# Side-chain swaps in a minibinder against a YkgJ family cysteine cluster protein

How do you cover an acidic helix, a loop bearing histidine and arginine, and tyrosine-bearing strands with one small protein? That is the problem posed by this site on a YkgJ family cysteine cluster protein from Planctomycetaceae. Burying such a surface strips water from its polar groups, a cost the binder has to repay. All structures and binding effects here are computed predictions, not experimental measurements.

Target sequence: MFDSEQQREEFDRAVDEIYDWVDAQVRAASPRCEISGRCCKFREYGHRLYITAVESERLQQAELPDDRRDWTVEQVRQQCPYQVQGRCTAREHRPLGCRIYFCDPSFDEKSCEITEEALNRLKRIHEEFDQPWIYQDLASYLGRESGK

Starting 85-residue helical minibinder: STQRVAEEIQRLIMEGRLEPVIAHLLVHLTVMSGRLSRREIEEGFDHAIGIVERFKKKHGENPNFQIHLENAKEIRRLLFEALAQ

A model of the two together, with the target as the first chain:
């Protein structure tokens, strides 16, 4: 939790700067890369999206349909709840992993370069603002736990 | 089983012992292993491991890429072991 709204706004701007940098790197590397939706179809493509706890808080500022708010961890692990009618509704709230995952195999090495630098930057601002580095799959943040 | 291999990959990501883009490639190979030929799986691992090797060469003083390389090779071993059962 941040000590002030000003501190929260400073953190958010630093995160946005990282996201903007990533978007520019992806655009420069492949102007034909488009959001394919593969990062959102977790089961179909064998993908889990990893985000920090603070990224999850930012993501959840994006609104979901009511029926998706109640999805279990298992349901979120099948498909991202922000994919509605084939489109990502998270928009500017998309975490780091949503910005770099969709690249075709020819960009895998470049994606690794971008990811390494972006994660290092993200770790540094978490440390600067005394935010814990908690890095888990999306479903652990968004999904409801089934009864045990 | 192949599900346990996929879960091991996820654990390595969370621990920072496998690069996320590489881990995604390996999870894909693991989840899709029933639909892929052995050659396709081998080529997929060669691609992913090749990327890590080039990264390690390029960023030679960073020990994390040696750890990532070792883990990618271990996942390959675990997957083929699981497929042999």
């Amino acid at each position: 939790m941040f000590d002030s709204e000003q501190q929260r706004e400073e953190f958010d701007r630093a995160v946005d700067e990282i996201y903007d940098w990533v978007d520019a790197q992806v655009r420069a590397a492949s102007p034909r890369c488009e959001i394919s939706g593969r990062c959102c179809k977790f089961r179909e493509y064998g993908h889990r999206l990893y985000i920090t706890a603070v990224e999850s808080e930012r993501l959840q500022q994006a609104e979901l349909p009511d029926d998706r708010r109640d999805w279990t961890v298992e349901q979120v692990r099948q498909q991202c709840p922000y994919q509605v009618q084939g489109r990502c509704t998270a928009r500017e709230h998309r975490p780091l992993g949503c910005r770099i995952y969709f690249c075709d195999p020819s960009f895998d090495e470049k994606s690794c370069e971008i990811t390494e630098e972006a994660l290092n930057r993200l770790k540094r601002i978490h440390e600067e603002f005394d935010q814990p580095w908690i890095y888990q799959d999306l479903a652990s943040y968004l999904g409801r736990e089934s009864g045990k | 089983s192949t599900q346990r291999v996929a879960e091991e990959i996820q654990r390595l990501i969370m621990e920072g012992r496998l690069e996320p883009v590489i881990a995604h490639l390996l999870v894909h190979l693991t989840v899709m292993s029933g639909r892929l030929s052995r050659r396709e799986i081998e080529e997929g691992f060669d691609h992913a491991i090749g990327i890590v090797e080039r990264f390690k060469k390029k960023h030679g003083e960073n020990p994390n890429f040696q750890i990532h390389l070792e883990n990618a090779k271990e996942i390959r071993r675990l997957l083929f072991e699981a497929l042999a059962q």

Each variant is compared with the template, meaning the best design so far.

## I13T

The predicted effect of I13T, in binder helix 1, is positive. Isoleucine lies against target Y50 and Y135, whereas threonine only grazes Y135. Reduced contact doesn't explain a gain, though a smaller, more polar residue may suit this spot. T13 is carried forward.

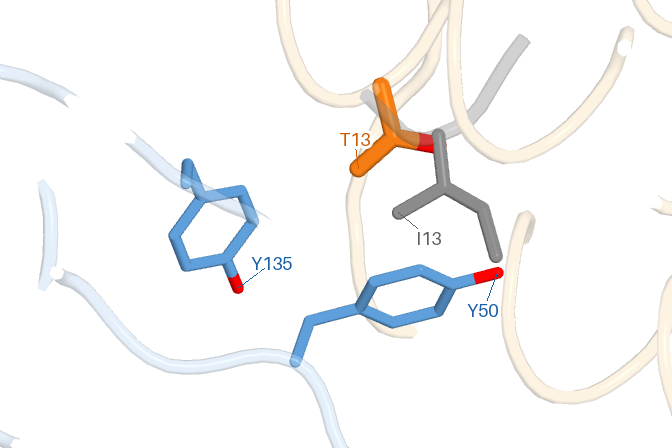
I13T near target Y50 and Y135, with the old side chain in gray, the new one in orange and target residues in blue. The close-ups each come from a single predicted structure, whose polar contacts are dashed; the description keeps to bonds found in a majority of the models.

## Q10D

Q10D, also in helix 1, is computed to be favorable. Glutamine rests against target Y50 and D137. Aspartate forms a salt bridge with target R48 and a hydrogen bond to Y50, and this pairing of a carboxylate with good donors probably explains the gain. D10 joins the template.

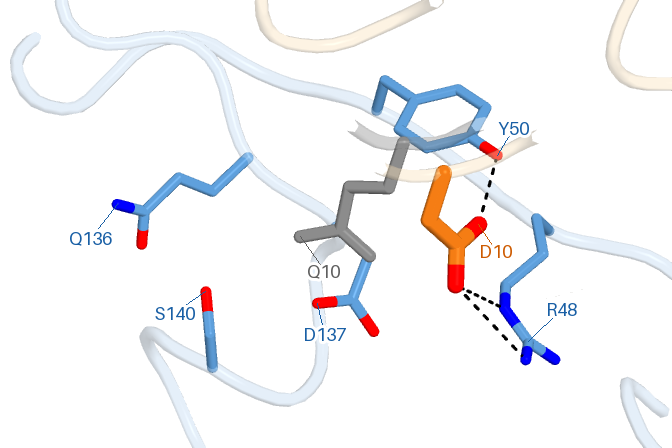
Q10D with target R48, Y50, Q136, D137 and S140.

## P20Q

For P20Q, in helix 2, the predicted effect is strongly negative. Proline nestles against target T115, L119 and Y135, which glutamine hardly engages. A flexible amide seems a poor substitute for a compact, rigid, nonpolar ring here. P20 stays.

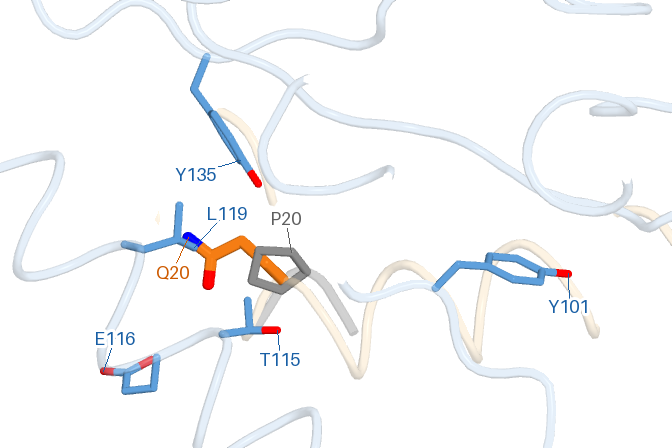
P20Q among target Y101, T115, E116, L119 and Y135.

## I22F

I22F comes out as unfavorable in the prediction. This helix 2 isoleucine touches target C112, while phenylalanine finds no lasting partner. Neighboring binder V21 also loses target Y101 and S111, suggesting that the ring disturbs the local fit. The template keeps I22.

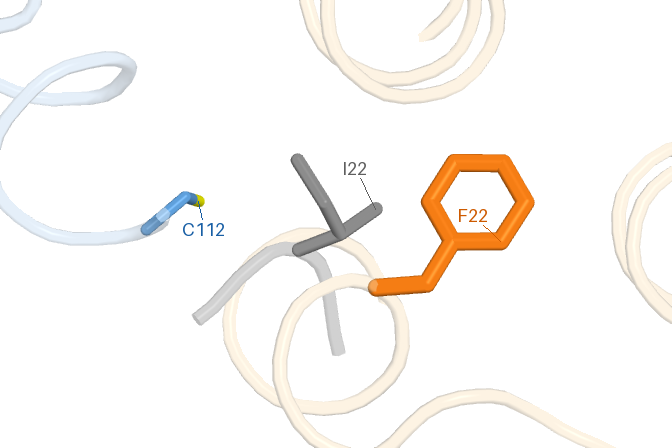
I22F beside target C112.

## H28L

The helix 2 swap H28L has a negative predicted effect. Histidine hydrogen bonds to the backbone of target Y45, and its own backbone bonds to that of G46. Leucine trades these for contact with target F42, which apparently does not make up for the altered fit along the loop. H28 is retained.

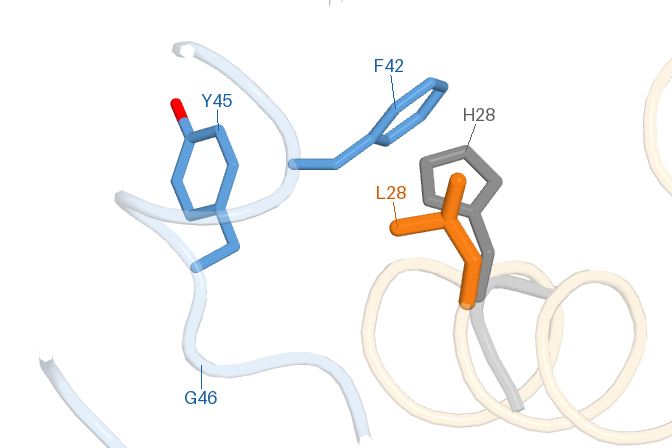
H28L with target F42, Y45 and G46.

## A23Y

A23Y, in helix 2, is computed to be unfavorable. Alanine only brushes target Y50, while tyrosine lies against R48 and Y50 and hydrogen bonds to the R48 backbone. However, binder M14, P20 and V21 lose target Q136, Y135 and Y101, respectively. The ring may gain its contacts at its neighbors' expense, and A23 stays.

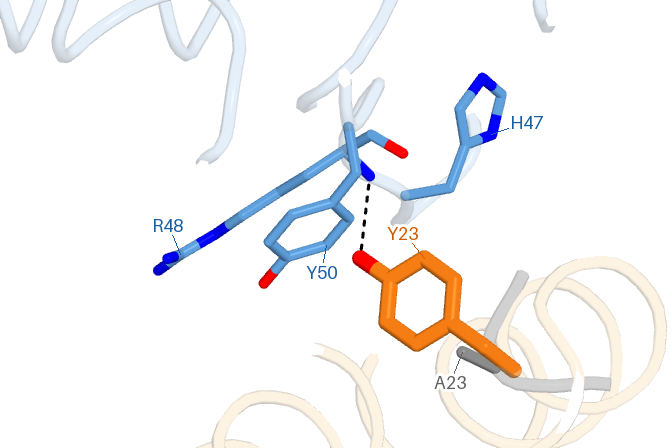
A23Y near target H47, R48 and Y50.

## R35K

The predicted effect of R35K is neutral. Arginine at this helix 2 position skims target E44, and lysine has no persistent contact. Both are positive and peripheral, so little seems to be at stake. The template is unchanged.

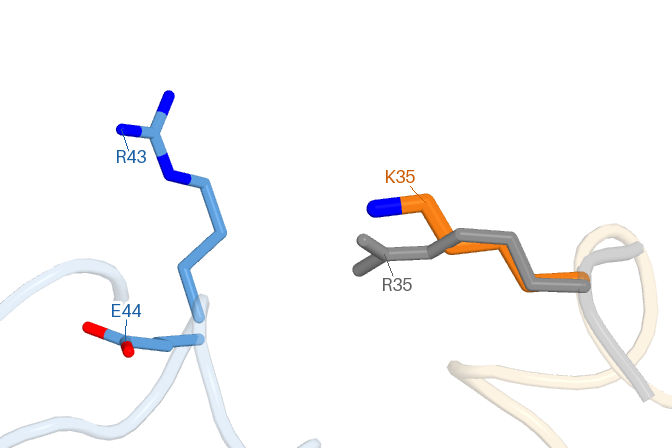
R35K with target R43 and E44.

## H47K

H47K, in binder helix 3, is computed to be unfavorable. Binder H47 (the target has an H47 too) sits against target D108 and hydrogen bonds to it. Lysine instead bonds to the backbone of target S106 and F107, while binder V21 and I22 lose contacts. A positive charge near an aspartate does not guarantee a salt bridge, and the swap is dropped.

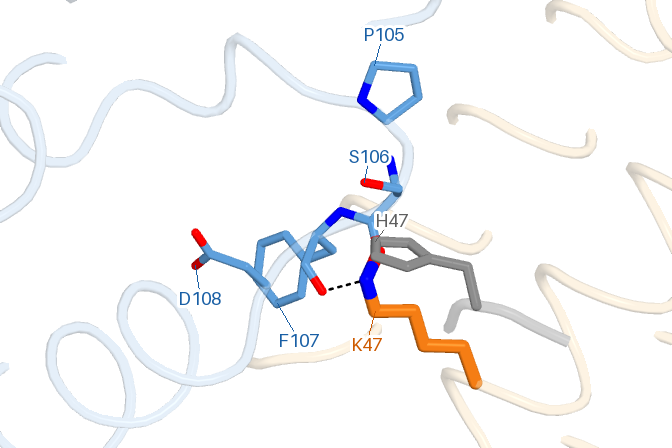
Binder H47K with target P105, S106, F107 and D108.

## H47V

At the same position, H47V has a strongly negative predicted effect. Valine touches target F107, but its side chain cannot hydrogen bond to D108. The binder shifts on the target, bringing binder D10 near the like-charged target D137. Both the missing bond and the shift may contribute, and histidine stays.

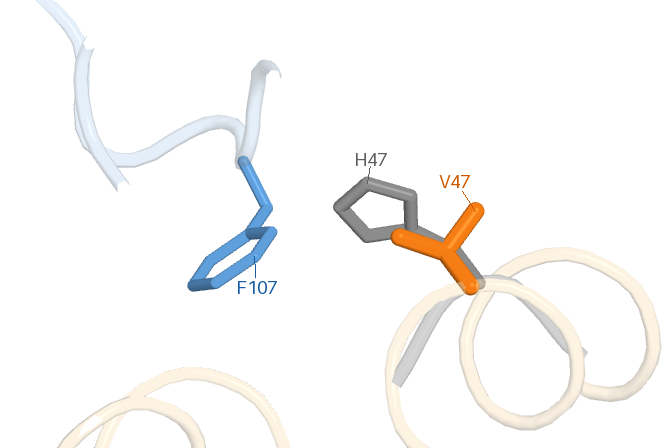
Binder H47V near target F107, with the old binder laid onto the new pose.

## I51Y

The prediction for I51Y, in helix 3, is unfavorable. Isoleucine fits against target D108, E109 and C112. Tyrosine keeps C112 and reaches a hydrogen bond with target E116, but the binder repositions and its I22 loses C112. The ring is probably too large for the original arrangement, and I51 remains.

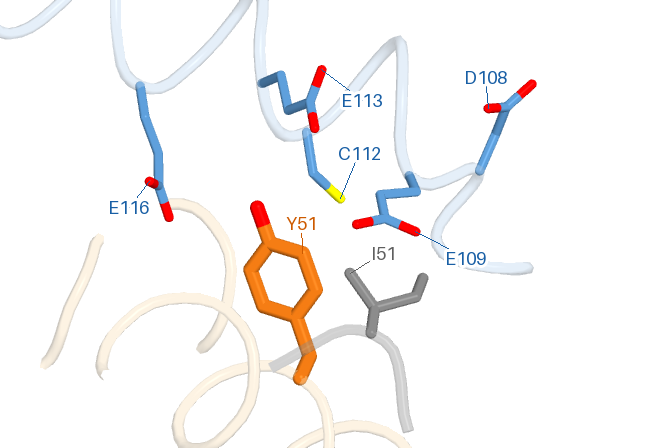
I51Y along target D108, E109, C112, E113 and E116.

## H47Y

Binder H47Y is computed to be strongly unfavorable. Tyrosine preserves a hydrogen bond to target D108 and adds one to the P105 backbone, yet binder L25 and I51 lose their contact with D108. Taken with the lysine and valine variants, this suggests that histidine supplies the bond at a size that lets its neighbors close in. The template keeps it.

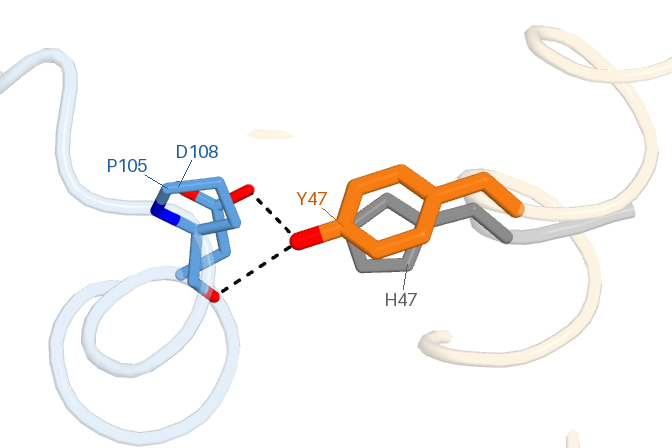
Binder H47Y beside target P105 and D108.

## F55L

F55L, in helix 3, has a positive predicted effect. Phenylalanine covers target C112, E113 and E116, while leucine covers E109, C112 and E113. Binder H59 and N62 gain hydrogen bonds to target E113 and E116, respectively, perhaps because the smaller side chain lets them approach the acidic helix. L55 enters the template.

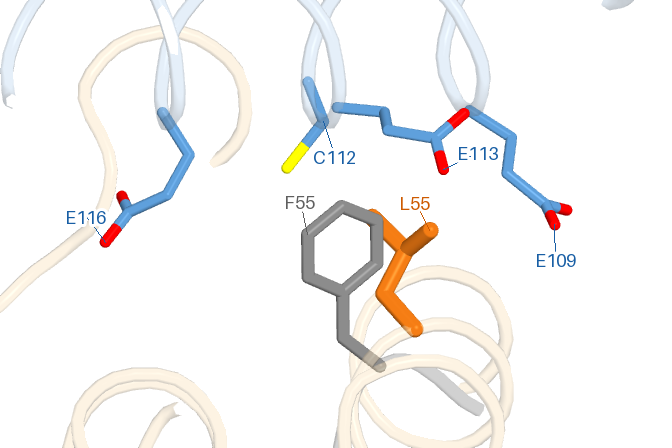
F55L with target E109, C112, E113 and E116.

## K58L

For K58L, further along helix 3, the predicted effect is strongly negative. Lysine forms a salt bridge with target E113, which leucine scarcely reaches, and binder H68 also loses its hydrogen bond to target E116. Depriving these carboxylates of partners is the likely cost. K58 stays.

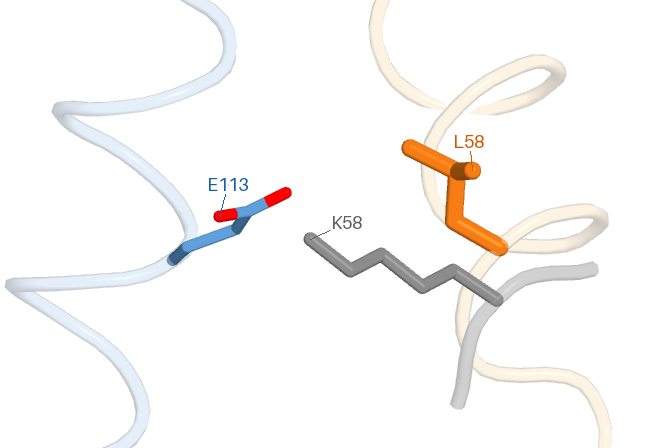
K58L beside target E113.

## E19R

E19R, in the binder loop before helix 2, is computed to be unfavorable. Glutamate contacts target C112 and T115 despite lying near the negative E116. Arginine makes a salt bridge with E116 but approaches the positive target K123, and binder H68 loses its E116 bond. The swap appears to exchange one repulsion for another while disturbing existing contacts, and it is not kept.

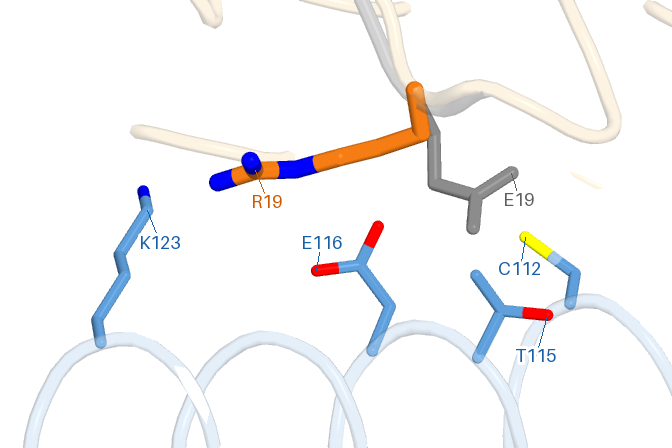
E19R among target C112, T115, E116 and K123.

## H28F

H28F is computed to be roughly neutral. Phenylalanine only grazes target Y45, and the hydrogen bonds to the Y45 and G46 backbone disappear. Those bonds therefore seem dispensable. Since leucine was unfavorable here, a flat ring may matter more, although that variant used an earlier template. H28 remains.

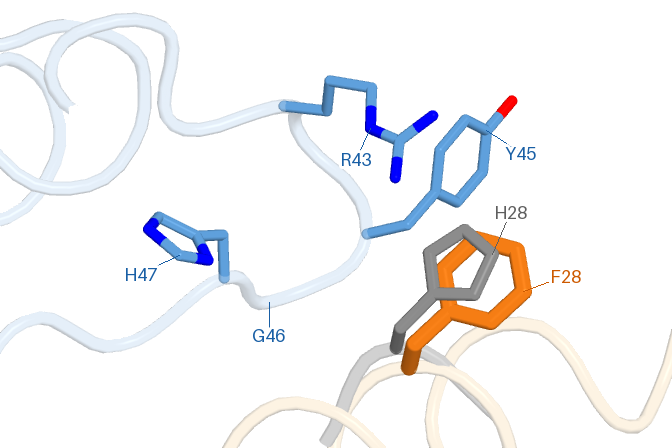
H28F with target R43, Y45, G46 and H47.

## H24N

The predicted effect of H24N, in helix 2, is positive. Histidine hydrogen bonds to target H47 and touches Y101. Asparagine gives up Y101 but keeps the H47 bond, settles against target R48 and bonds to its backbone. A short amide that can both donate and accept seems well matched to this loop. N24 is carried forward.

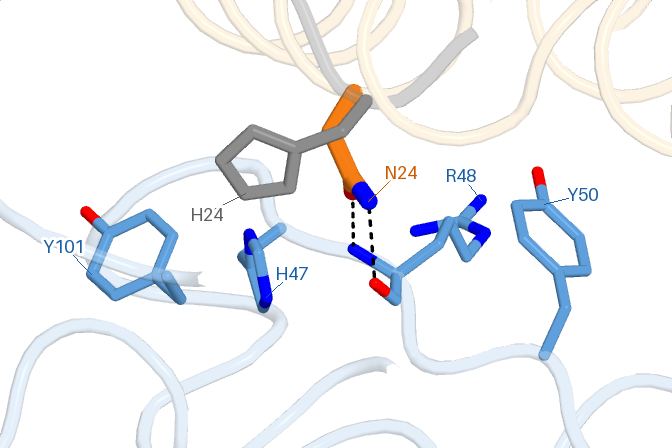
H24N near target H47, R48, Y50 and Y101.

## V31Q

V31Q leaves the prediction essentially unchanged. Valine and glutamine both rest against target G46 from helix 2, and the amide adds no hydrogen bond, which may be why it brings nothing. The template keeps V31.

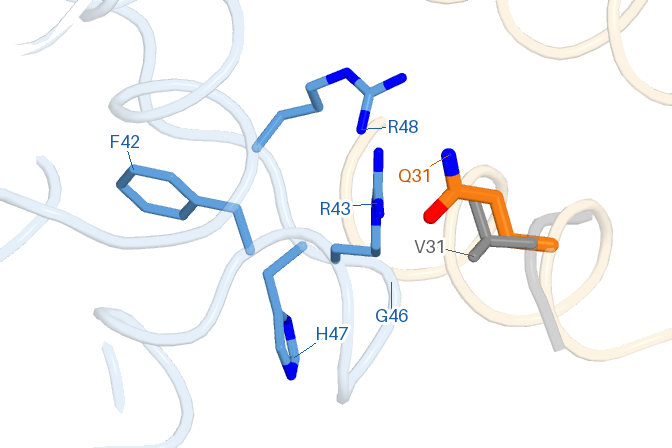
V31Q with target F42, R43, G46, H47 and R48.

## L26V

For L26V, the computed effect is neutral. Neither side chain at this helix 2 position makes sustained contact with the target, consistent with a place outside the interface. L26 stays.

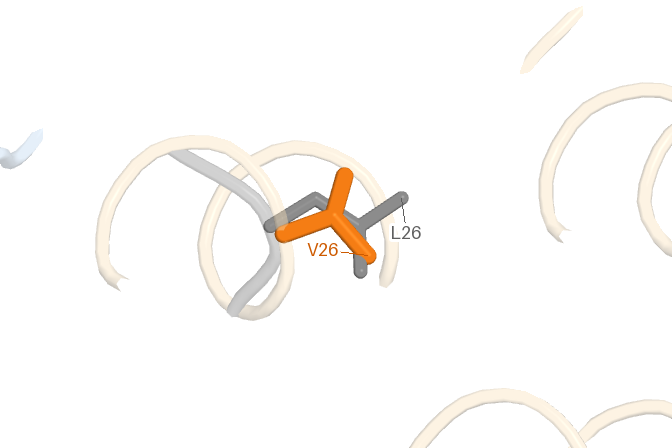
L26V, with no target residue close enough to be drawn.

## F65Y

F65Y, in helix 4, has no appreciable predicted effect. Either ring leans on target E116, and the added hydroxyl gains no bond to the target. F65 is retained.

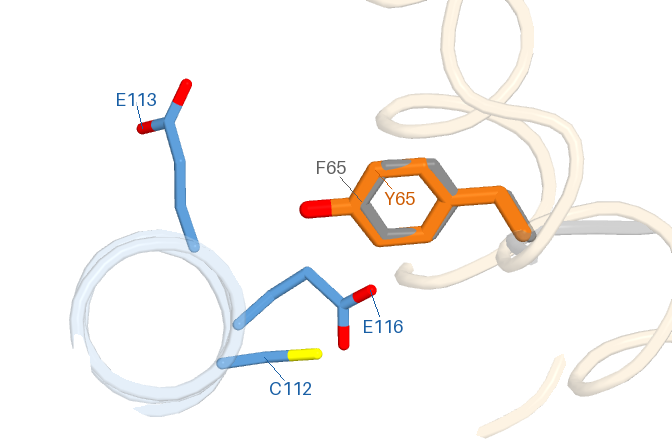
F65Y near target C112, E113 and E116.

## Q10D+I13T+H24N+F55L

The best design overall carries Q10D+I13T+H24N+F55L. It is computed to be far more favorable than the start, and its interface is predicted with confidence.

Final sequence: STQRVAEEIDRLTMEGRLEPVIANLLVHLTVMSGRLSRREIEEGFDHAIGIVERLKKKHGENPNFQIHLENAKEIRRLLFEALAQ

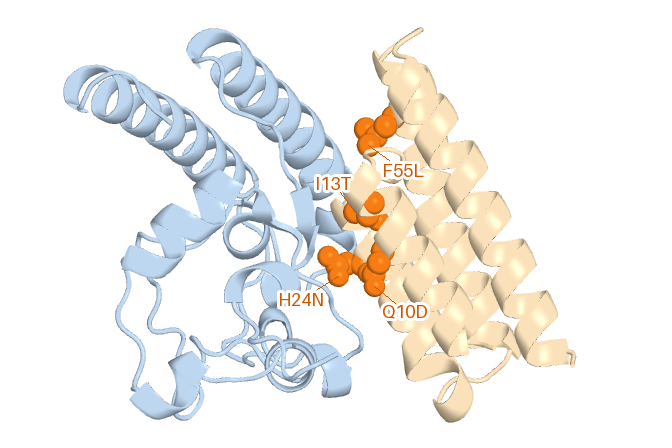
The whole final complex, with the target in pale blue, the binder in pale orange and side chains that differ from the start as orange spheres.

## What this target wants from a binder

Around target H47, R48 and Y50, the predictions favor short polar side chains on the binder: aspartate at 10 for the salt bridge, threonine at 13, and asparagine at 24 for hydrogen bonds to the loop. Binder position 28 accepts histidine or phenylalanine.

Along the target helix from D108 to L119, they favor compact nonpolar residues, namely binder P20, I22, I51 and L55, bordered by partners for the carboxylates. Binder H47 with target D108 and binder K58 with target E113 are the best supported pairs. Binder R54, H59, N64 and H68 also meet this acidic face in the model, but were not varied.

The predictions disfavor large aromatics at binder positions 22, 23 and 51, leucine at 28, arginine at 19, and every replacement tried for P20, H47 and K58. The swaps at 26, 31, 35 and 65 matter little. Judge a new hydrogen bond or salt bridge together with what its neighbors lose, because several variants here gain one and are still computed to be unfavorable.